Biochemist: The target is a putative nucleotidyltransferase from Thermoproteota: MAYSLKDLAWLLEKLQTKGVKGVVVGSTVIDLELRKKQFEDDIDIFVIEPSPLIEEDFYRGLAEEEGWQISYTALGTPKLVAKLPSGEEVVVELYENILDYYIPPEILENAPKKRIGKTEARFIRPEDYIVLKAKAAREADIEDLRIVREYIDEGKLRVDERIIKRDVELLPEDDRGFVVNKLRELGFRV

The starting minibinder is: SRERKIEHLKEKVERLEKVYEMYMEQAAEHAEEGDDAKADDDLREAEAVAKQIQYIIRILKELSQ

A model of the two together, with the target as the first chain:
């Protein structure tokens, strides 16, 4: 179940070489900021191109070429089971943003590049993760945020609350009050 | 081809409509059991699926022009 940083780097490079352009989101962002050497979670990518909805045949072809399994997320986008060089497998979920519904476009457009192995990949910031989890607000998302709060309180993770405030302002107006309340419940100054 | 993409997207809408109905049914069941947190989670999933359906329908309209 666990895979290494080398496996993660290999996977991201493979996807890029095959023509997938996207931004890594989700728990992998936090794991990398914590400098973990082993990873267990699915990899979530918001894809810029090729469109996971429109260009489904591209992803089916990629899975066939690589010997990976393909299925679908609850939103009807591709979900890949990638075979890693270590022999481990990891689930890669590929998403497409619809306007600003899932992620404010600015967060994806300005996601920093980070070197991982021999390649660079784009990852949202930890502050972006925090705001997006607060917006999603499922029970599991709130529990994930409690865990992140603990890392911050323990000094293992640093965040810039000014970035968190700016990200809240990027959300649709109707979402802002709800997200602010969730973040304040967790001790964030917003 | 354009026609194949349209066919695939229509099939996705049909599957997503069933997924939407599933989450709505789960929400009702959890609410009846008094598990409001799980019902709320189900409703959030249903909303995400509904938005995805709306987006795909918009794409289908554009491809049909």
């Amino acid at each position: 179940m666990a895979y290494s940083l080398k496996d993660l780097a290999w996977l991201l490079e493979k996807l890029q070489t095959k023509g997938v352009k996207g931004v890594v989101v989700g728990s992998t962002v936090i794991d990398l900021e914590l400098r973990k050497k082993q990873f267990e979670d699915d990899i979530d990518i918001f894809v810029i191109e090729p469109s996971p909805l429109i260009e489904e045949d591209f992803y089916r072809g990629l899975a066939e070429e690589e010997g990976w399994q393909i299925s679908y997320t609850a939103l009807g986008t591709p979900k890949l089971v990638a075979k890693l060089p270590s022999g481990e497998e990891v689930v890669v979920e590929l998403y497409e943003n619809i306007l600003d519904y899932y992620i404010p476009p600015e967060i994806l457009e300005n996601a920093p590049k980070k070197r991982i192995g021999k390649t660079e990949a784009r990852f949202i910031r930890p502050e972006d993760y925090i705001v997006l989890k607060a917006k999603a607000a499922r029970e599991a998302d709130i529990e994930d945020l409690r865990i992140v709060r603990e890392y911050i309180d323990e000094g293992k993770l640093r965040v810039d609350e000014r970035i968190i405030k700016r990200d809240v302002e990027l959300l649709p107006e109707d979402d802002r009050g709800f997200v602010v309340n969730k973040l304040r419940e967790l001790g964030f100054r917003v | 081809s354009r026609e194949r993409k349209i066919e695939h997207l229509k099939e996705k809408v049909e599957r997503l409509e069933k997924v939407y109905e599933m989450y709505m049914e789960q929400a009702a069941e959890h609410a009846e059991e008094g598990d409001d947190a799980k019902a709320d989670d189900d409703l959030r999933e249903a909303e995400a699926v509904a938005k995805q359906i709306q987006y795909i329908i918009r794409i289908l309209k554009e491809l049909s022009q």

Structural biologist: All structures and binding outcomes here are computed predictions, not laboratory measurements.

Biochemist: The first mutant swaps A to V at position 37 and R to K at 44, in the binder's second helix. The old residues rest against target E139 and A137, respectively. Is it predicted to bind more strongly?

Structural biologist: No, it appears to bind far more weakly, with no reliable bound arrangement. This mutant alone can't tell us which swap is responsible.

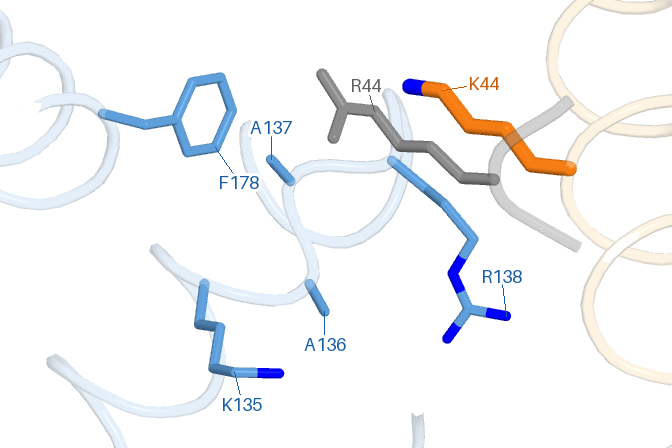
R to K at position 44 near target A137 and R138, with the old side chain gray, the new one orange and target residues blue. Dashes in these pictures mark polar contacts in a single prediction; only those that persist from model to model count as bonds in the text.

Biochemist: Does R to K at position 44 alone, replacing the arginine against target A137, compromise predicted binding?

Structural biologist: Yes, severely, and again the binder has no convincing placement. Lysine keeps the charge, so arginine's reach or broad tip may matter in this setting. The start remains the running best.

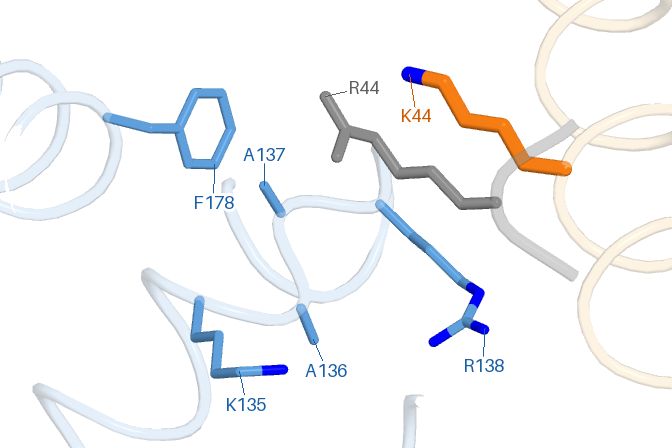
R to K at position 44, beside target A136, A137 and R138.

Biochemist: Y to F at position 23 changes a first-helix ring that grazes target A74. If built, would this mutant be expected to beat the running best?

Structural biologist: Most likely, yes, and it carries forward. Phenylalanine still only grazes A74, while binder K12 gains packing against target L53 and G76. Dropping the hydroxyl may let the helix settle differently, though the local contacts don't explain the gain.

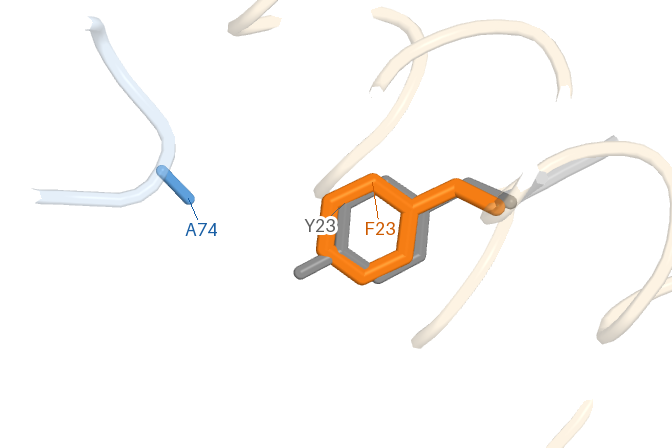
Y to F at position 23, beside target A74.

Biochemist: Would H to N at position 8, where the first helix brushes target E56 and D57, disrupt predicted binding?

Structural biologist: No, it enhances it, giving a new running best. Asparagine hydrogen-bonds to target D57, and binder R4 now packs against D57 too. The smaller amide probably fits this acidic patch more comfortably.

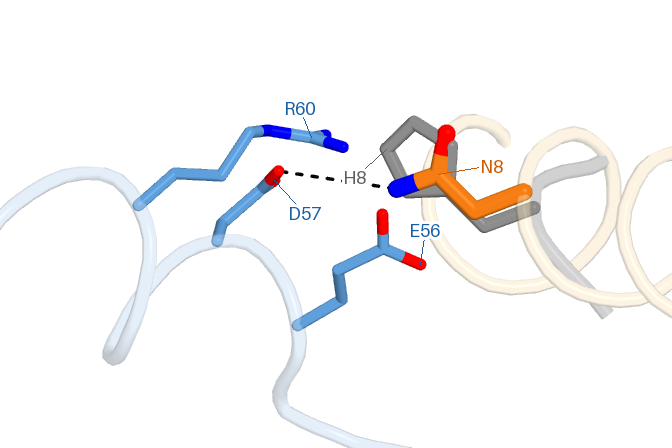
H to N at position 8, near target E56, D57 and R60.

Biochemist: Next is K to F at position 12. This first-helix lysine lies against target L53 and G76, forms a salt bridge with E56 and hydrogen-bonds to the G76 backbone. Is stronger binding predicted?

Structural biologist: No, it appears far weaker, and no dependable complex emerges. Phenylalanine can supply neither the charge nor the hydrogen bond, which likely explains the loss.

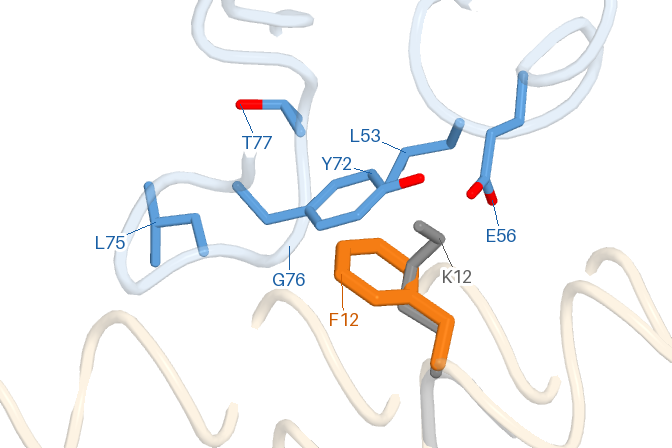
K to F at position 12, overlaid on the earlier pose, near target L53, E56 and G76.

Biochemist: Does L to I at position 60, a second-helix site without lasting target contact, compromise modelled binding?

Structural biologist: No, it matches the running best, which stays unchanged. Isoleucine is similarly hydrophobic and doesn't engage the target either.

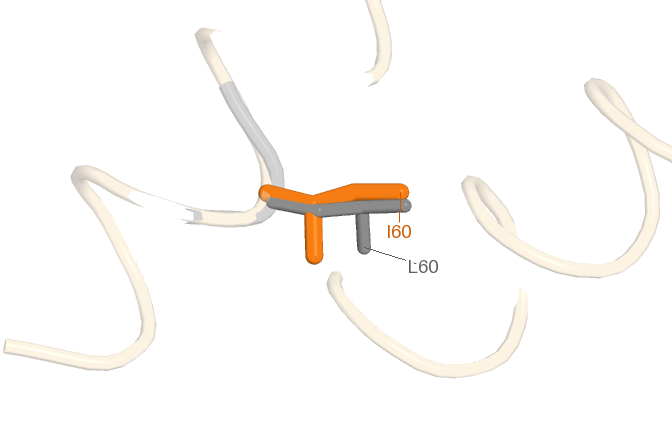
L to I at position 60, with no target residue close enough to draw.

Biochemist: Take L to Y at position 9 with Y to F at 55, one in each helix. Both old residues touch target L53, and the tyrosine also meets I98 and hydrogen-bonds to E96. Would you expect this mutant to beat the running best?

Structural biologist: Probably not; it is predicted to fall far short, with no trustworthy placement. A ring at 9 might crowd target L53, and phenylalanine lacks the hydroxyl for E96, but the effects can't be separated.

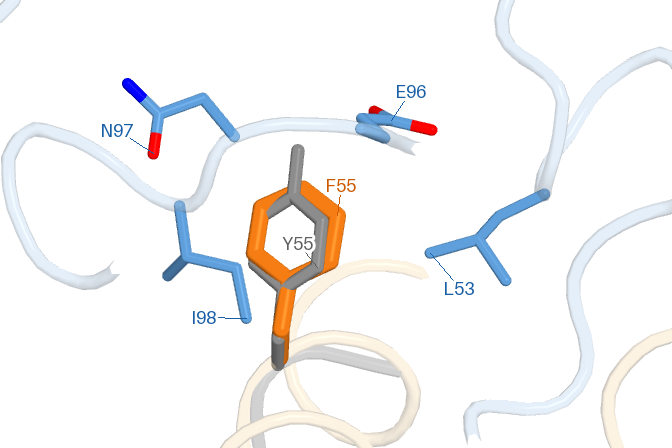
Y to F at position 55, overlaid on the earlier pose, near target L53, E96 and I98.

Biochemist: Now R to K at position 44 comes with E to D at 45. In the running best, the arginine only skims target K135 through R138 and F178, while the glutamate forms a salt bridge with R138. Would the pair disrupt predicted binding?

Structural biologist: No, it enhances it, and both are kept. Binder K44 packs against target R138 and makes a backbone hydrogen bond with it. Binder D45 keeps the salt bridge, although D41 loses its packing against target E139. Lysine alone fares badly in the starting design, so the shorter acid next door, or the swaps already adopted, may help accommodate it.

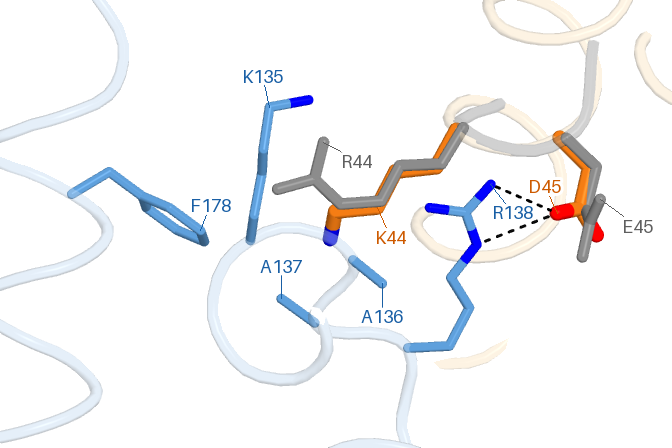
R to K at position 44 and E to D at 45, near target A137 and R138.

Biochemist: L to H at position 16 replaces a first-helix leucine resting on target L75. Is this mutant predicted to bind more strongly?

Structural biologist: No, it appears much weaker. Histidine touches target L75 and G76 and hydrogen-bonds to the L75 backbone, but binder K12, D41 and K44 each lose a contact. A polar ring on this greasy spot may shift the binder, costing more than the new bond returns.

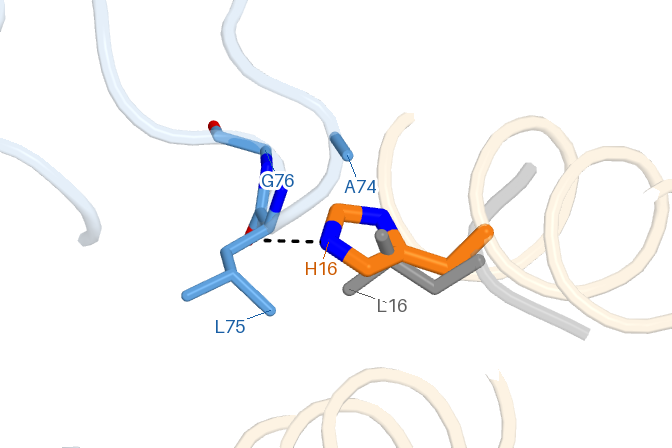
L to H at position 16, beside target A74, L75 and G76.

Biochemist: Does E to A at position 33, a first-helix residue with no persistent target contact, compromise predicted binding?

Structural biologist: No, it comes out level and isn't adopted. Alanine doesn't engage the target either, so this charge seems dispensable.

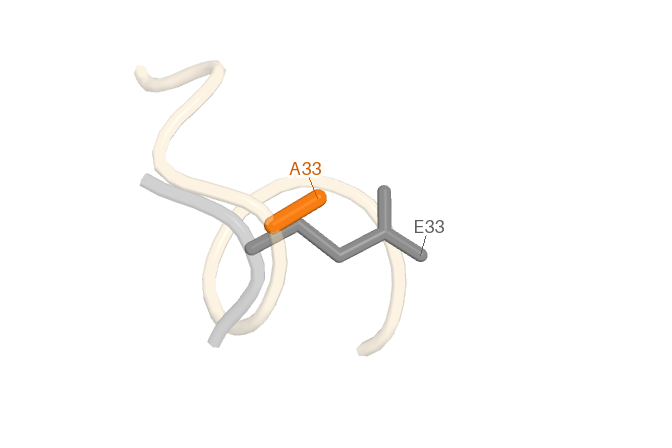
E to A at position 33, with no target residue in drawing range.

Biochemist: Consider K to I at position 5 and K to L at 12. These lysines form salt bridges with target E55 and E56, respectively, and the second also holds L53 and G76. If built, would this mutant be expected to beat the running best?

Structural biologist: Probably not; it would fall far short, with no credible docking predicted. Hydrophobic side chains can't pair with those acids. That fits the earlier result at 12, though either swap could contribute.

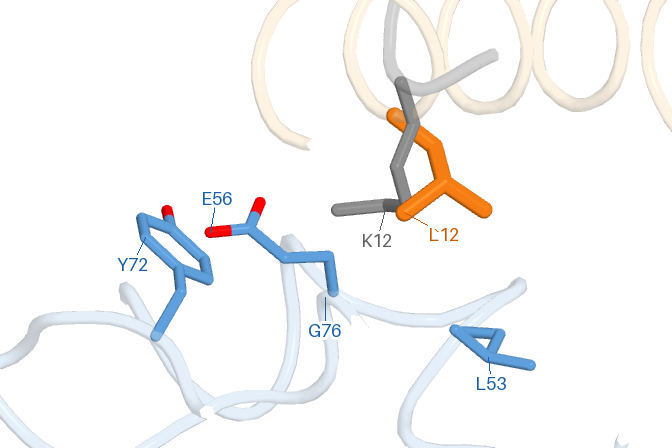
K to L at position 12, near target L53, E56 and G76.

Biochemist: Another mutant combines K to Y at position 5, F to W at 23, A to K at 48 and Y to F at 55. Binder K5 pairs with target E55, F23 touches target A74, and A48 has a backbone hydrogen bond to target Y102. Binder Y55 lies against target L53, E96 and N97, hydrogen-bonding to E96. Would these swaps disrupt modelled binding?

Structural biologist: Yes, badly, and the binder sits differently. Its Y5 hydrogen-bonds to target N97 and touches P105, while its W23 hydrogen-bonds to the target's A74 backbone. Binder K48 and F55 make only glancing contacts. The new bonds apparently can't replace the old anchors, but no single swap can be blamed.

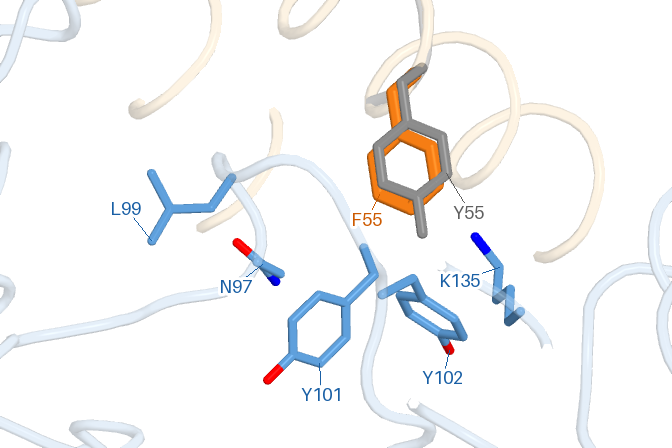
Y to F at position 55, with the old binder overlaid on the new pose, near target N97, L99 and Y102.

Biochemist: What about V to T at position 19, D to E at 35, A to L at 48 and K to L at 51? Binder V19 grazes target A74, and D35, in the binder's loop, has no regular partner. Binder A48 has that backbone bond to target Y102, and K51 skims target D100. Is stronger binding predicted?

Structural biologist: Yes, it appears stronger, and all four carry forward. Both leucines nestle against target I98 and Y101, with binder L48 also reaching target L75 and Y102. Binder Q52 gains packing with target L53 and I98. Position 19 still grazes and 35 stays free, so covering the hydrophobic patch is the likeliest reason, though no swap is isolated.

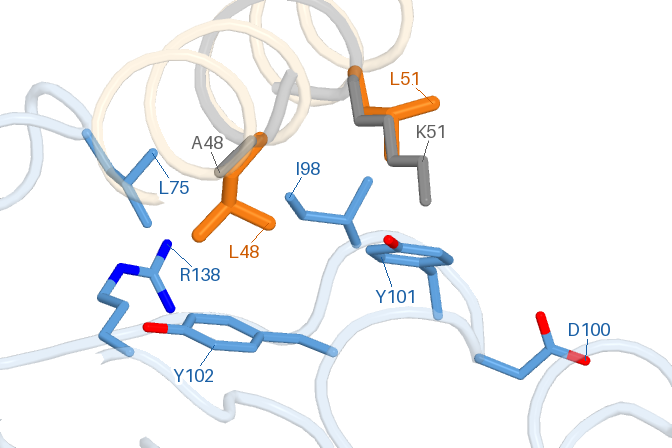
A to L at position 48 and K to L at 51, near target L75, I98, Y101 and Y102.

Biochemist: Does K to E at position 18, a first-helix site lacking a stable target partner, compromise predicted binding?

Structural biologist: No, it matches the running best, which stands. Glutamate finds no partner either, presumably why reversing the charge matters so little.

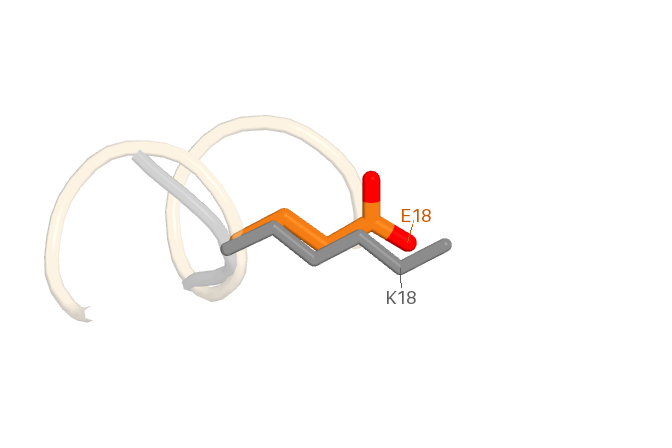
K to E at position 18, with no target residue near enough to show.

Biochemist: Now take R to Y at position 4, N to Q at 8, L to E at 9 and R to K at 15, all in the first helix. Binder R4 forms a salt bridge with target D57, and N8 now only brushes target E56 and D57. Binder L9 rests on target L53, and R15 grazes target Y72. Would this mutant be expected to beat the running best?

Structural biologist: Probably not; the prediction falls far short and gives no reliable placement. Losing a salt bridge and putting an acid against leucine, near other acids, are both plausible causes.

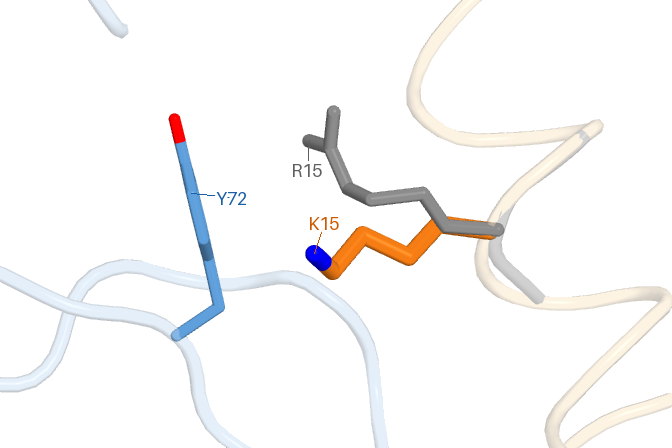
R to K at position 15, overlaid on the earlier pose, beside target Y72.

Biochemist: Next come D to T at position 41 and I to M at 56, in the second helix. The aspartate touches target R138 and hydrogen-bonds to the E139 backbone; the isoleucine meets target L53. Would they disrupt predicted binding?

Structural biologist: Yes, it weakens. Both new residues keep the packing, but the hydrogen bond disappears. Binder K12 also loses packing, and K44 loses a bond to the target's A137 backbone. Aspartate may help secure that target loop, though methionine could share the blame.

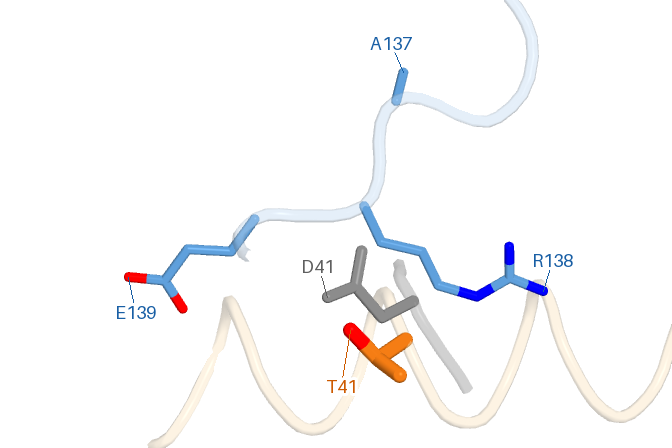
D to T at position 41, beside target A137, R138 and E139.

Biochemist: I to L at position 59 changes a second-helix contact with target I54. Is it predicted to bind more strongly?

Structural biologist: No, it appears comparable and isn't kept. Leucine reaches target L53 as well as I54, but binder Q52 loses its L53 contact, perhaps an even trade.

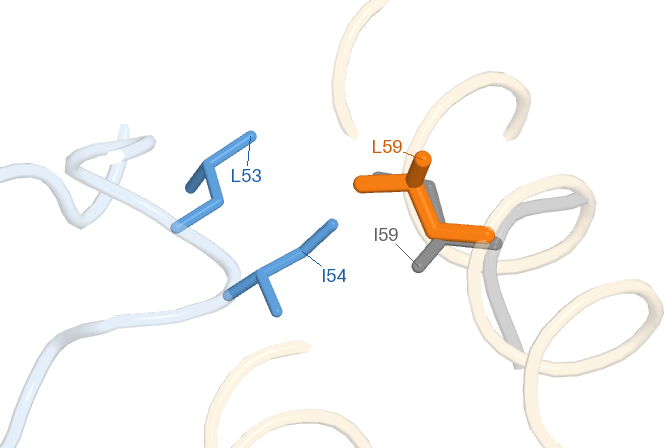
I to L at position 59, beside target L53 and I54.

Biochemist: Do A to G at position 31 and A to S at 39 compromise predicted binding? These alanines, one per helix, have no sustained target contact.

Structural biologist: No, the mutant matches the running best without replacing it. Neither new residue engages the target, and any cost to helix stability doesn't show.

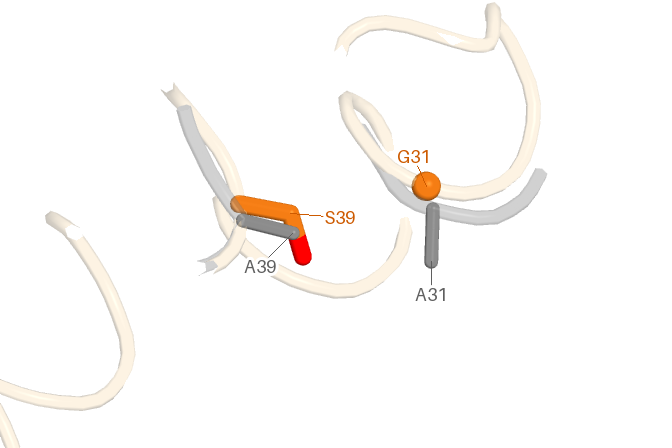
A to G at position 31 and A to S at 39, with no target residue close enough to draw.

Biochemist: Which design is best overall?

Structural biologist: The one carrying N8, T19, F23, E35, K44, D45, L48 and L51. It has a confidently modelled interface and is predicted to bind far better than the start: SRERKIENLKEKVERLEKTYEMFMEQAAEHAEEGEDAKADDDLKDAELVALQIQYIIRILKELSQ

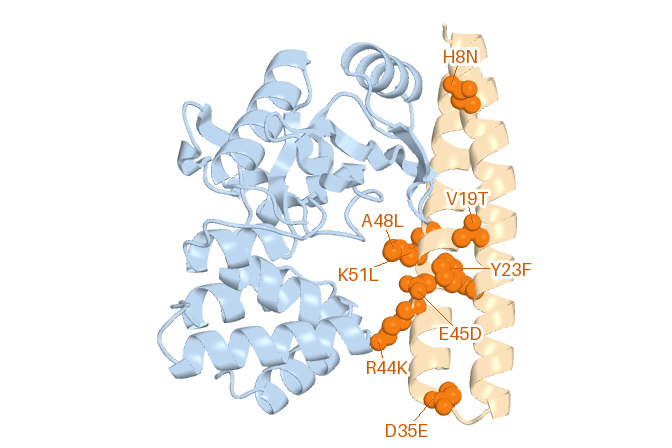
The final complex, with the target pale blue, the binder pale orange and side chains that differ from the start as orange spheres.

Biochemist: What does this target want from a binder?

Structural biologist: The predictions favor a hydrophobic center between polar anchors. On one side, positive binder residues at 4, 5 and 12 pair with target D57, E55 and E56, with a small amide nearby at 8. On the other, binder D41, K44 and D45 hold the target's A137 to E139 stretch, though lysine at 44 is favored only in a design that also has D45.

In between, they favor binder leucines at 9 and 16 against target L53 and L75, phenylalanine at 23 beside target A74, and leucines at 48 and 51 over target I98 and Y101. Aliphatic side chains at binder 56 and 59 cover target L53 and I54. Binder Q52 and Y55 combine packing with hydrogen bonds to the target's L75 backbone and E96.

The swaps at binder 18, 31, 33, 39 and 60 make little predicted difference. The predictions argue against a hydrophobic residue at 12 or histidine at 16. Less certainly, since those swaps come in groups, they also argue against removing the charges at 4, 5 and 41, the leucine at 9 or the hydroxyl at 55.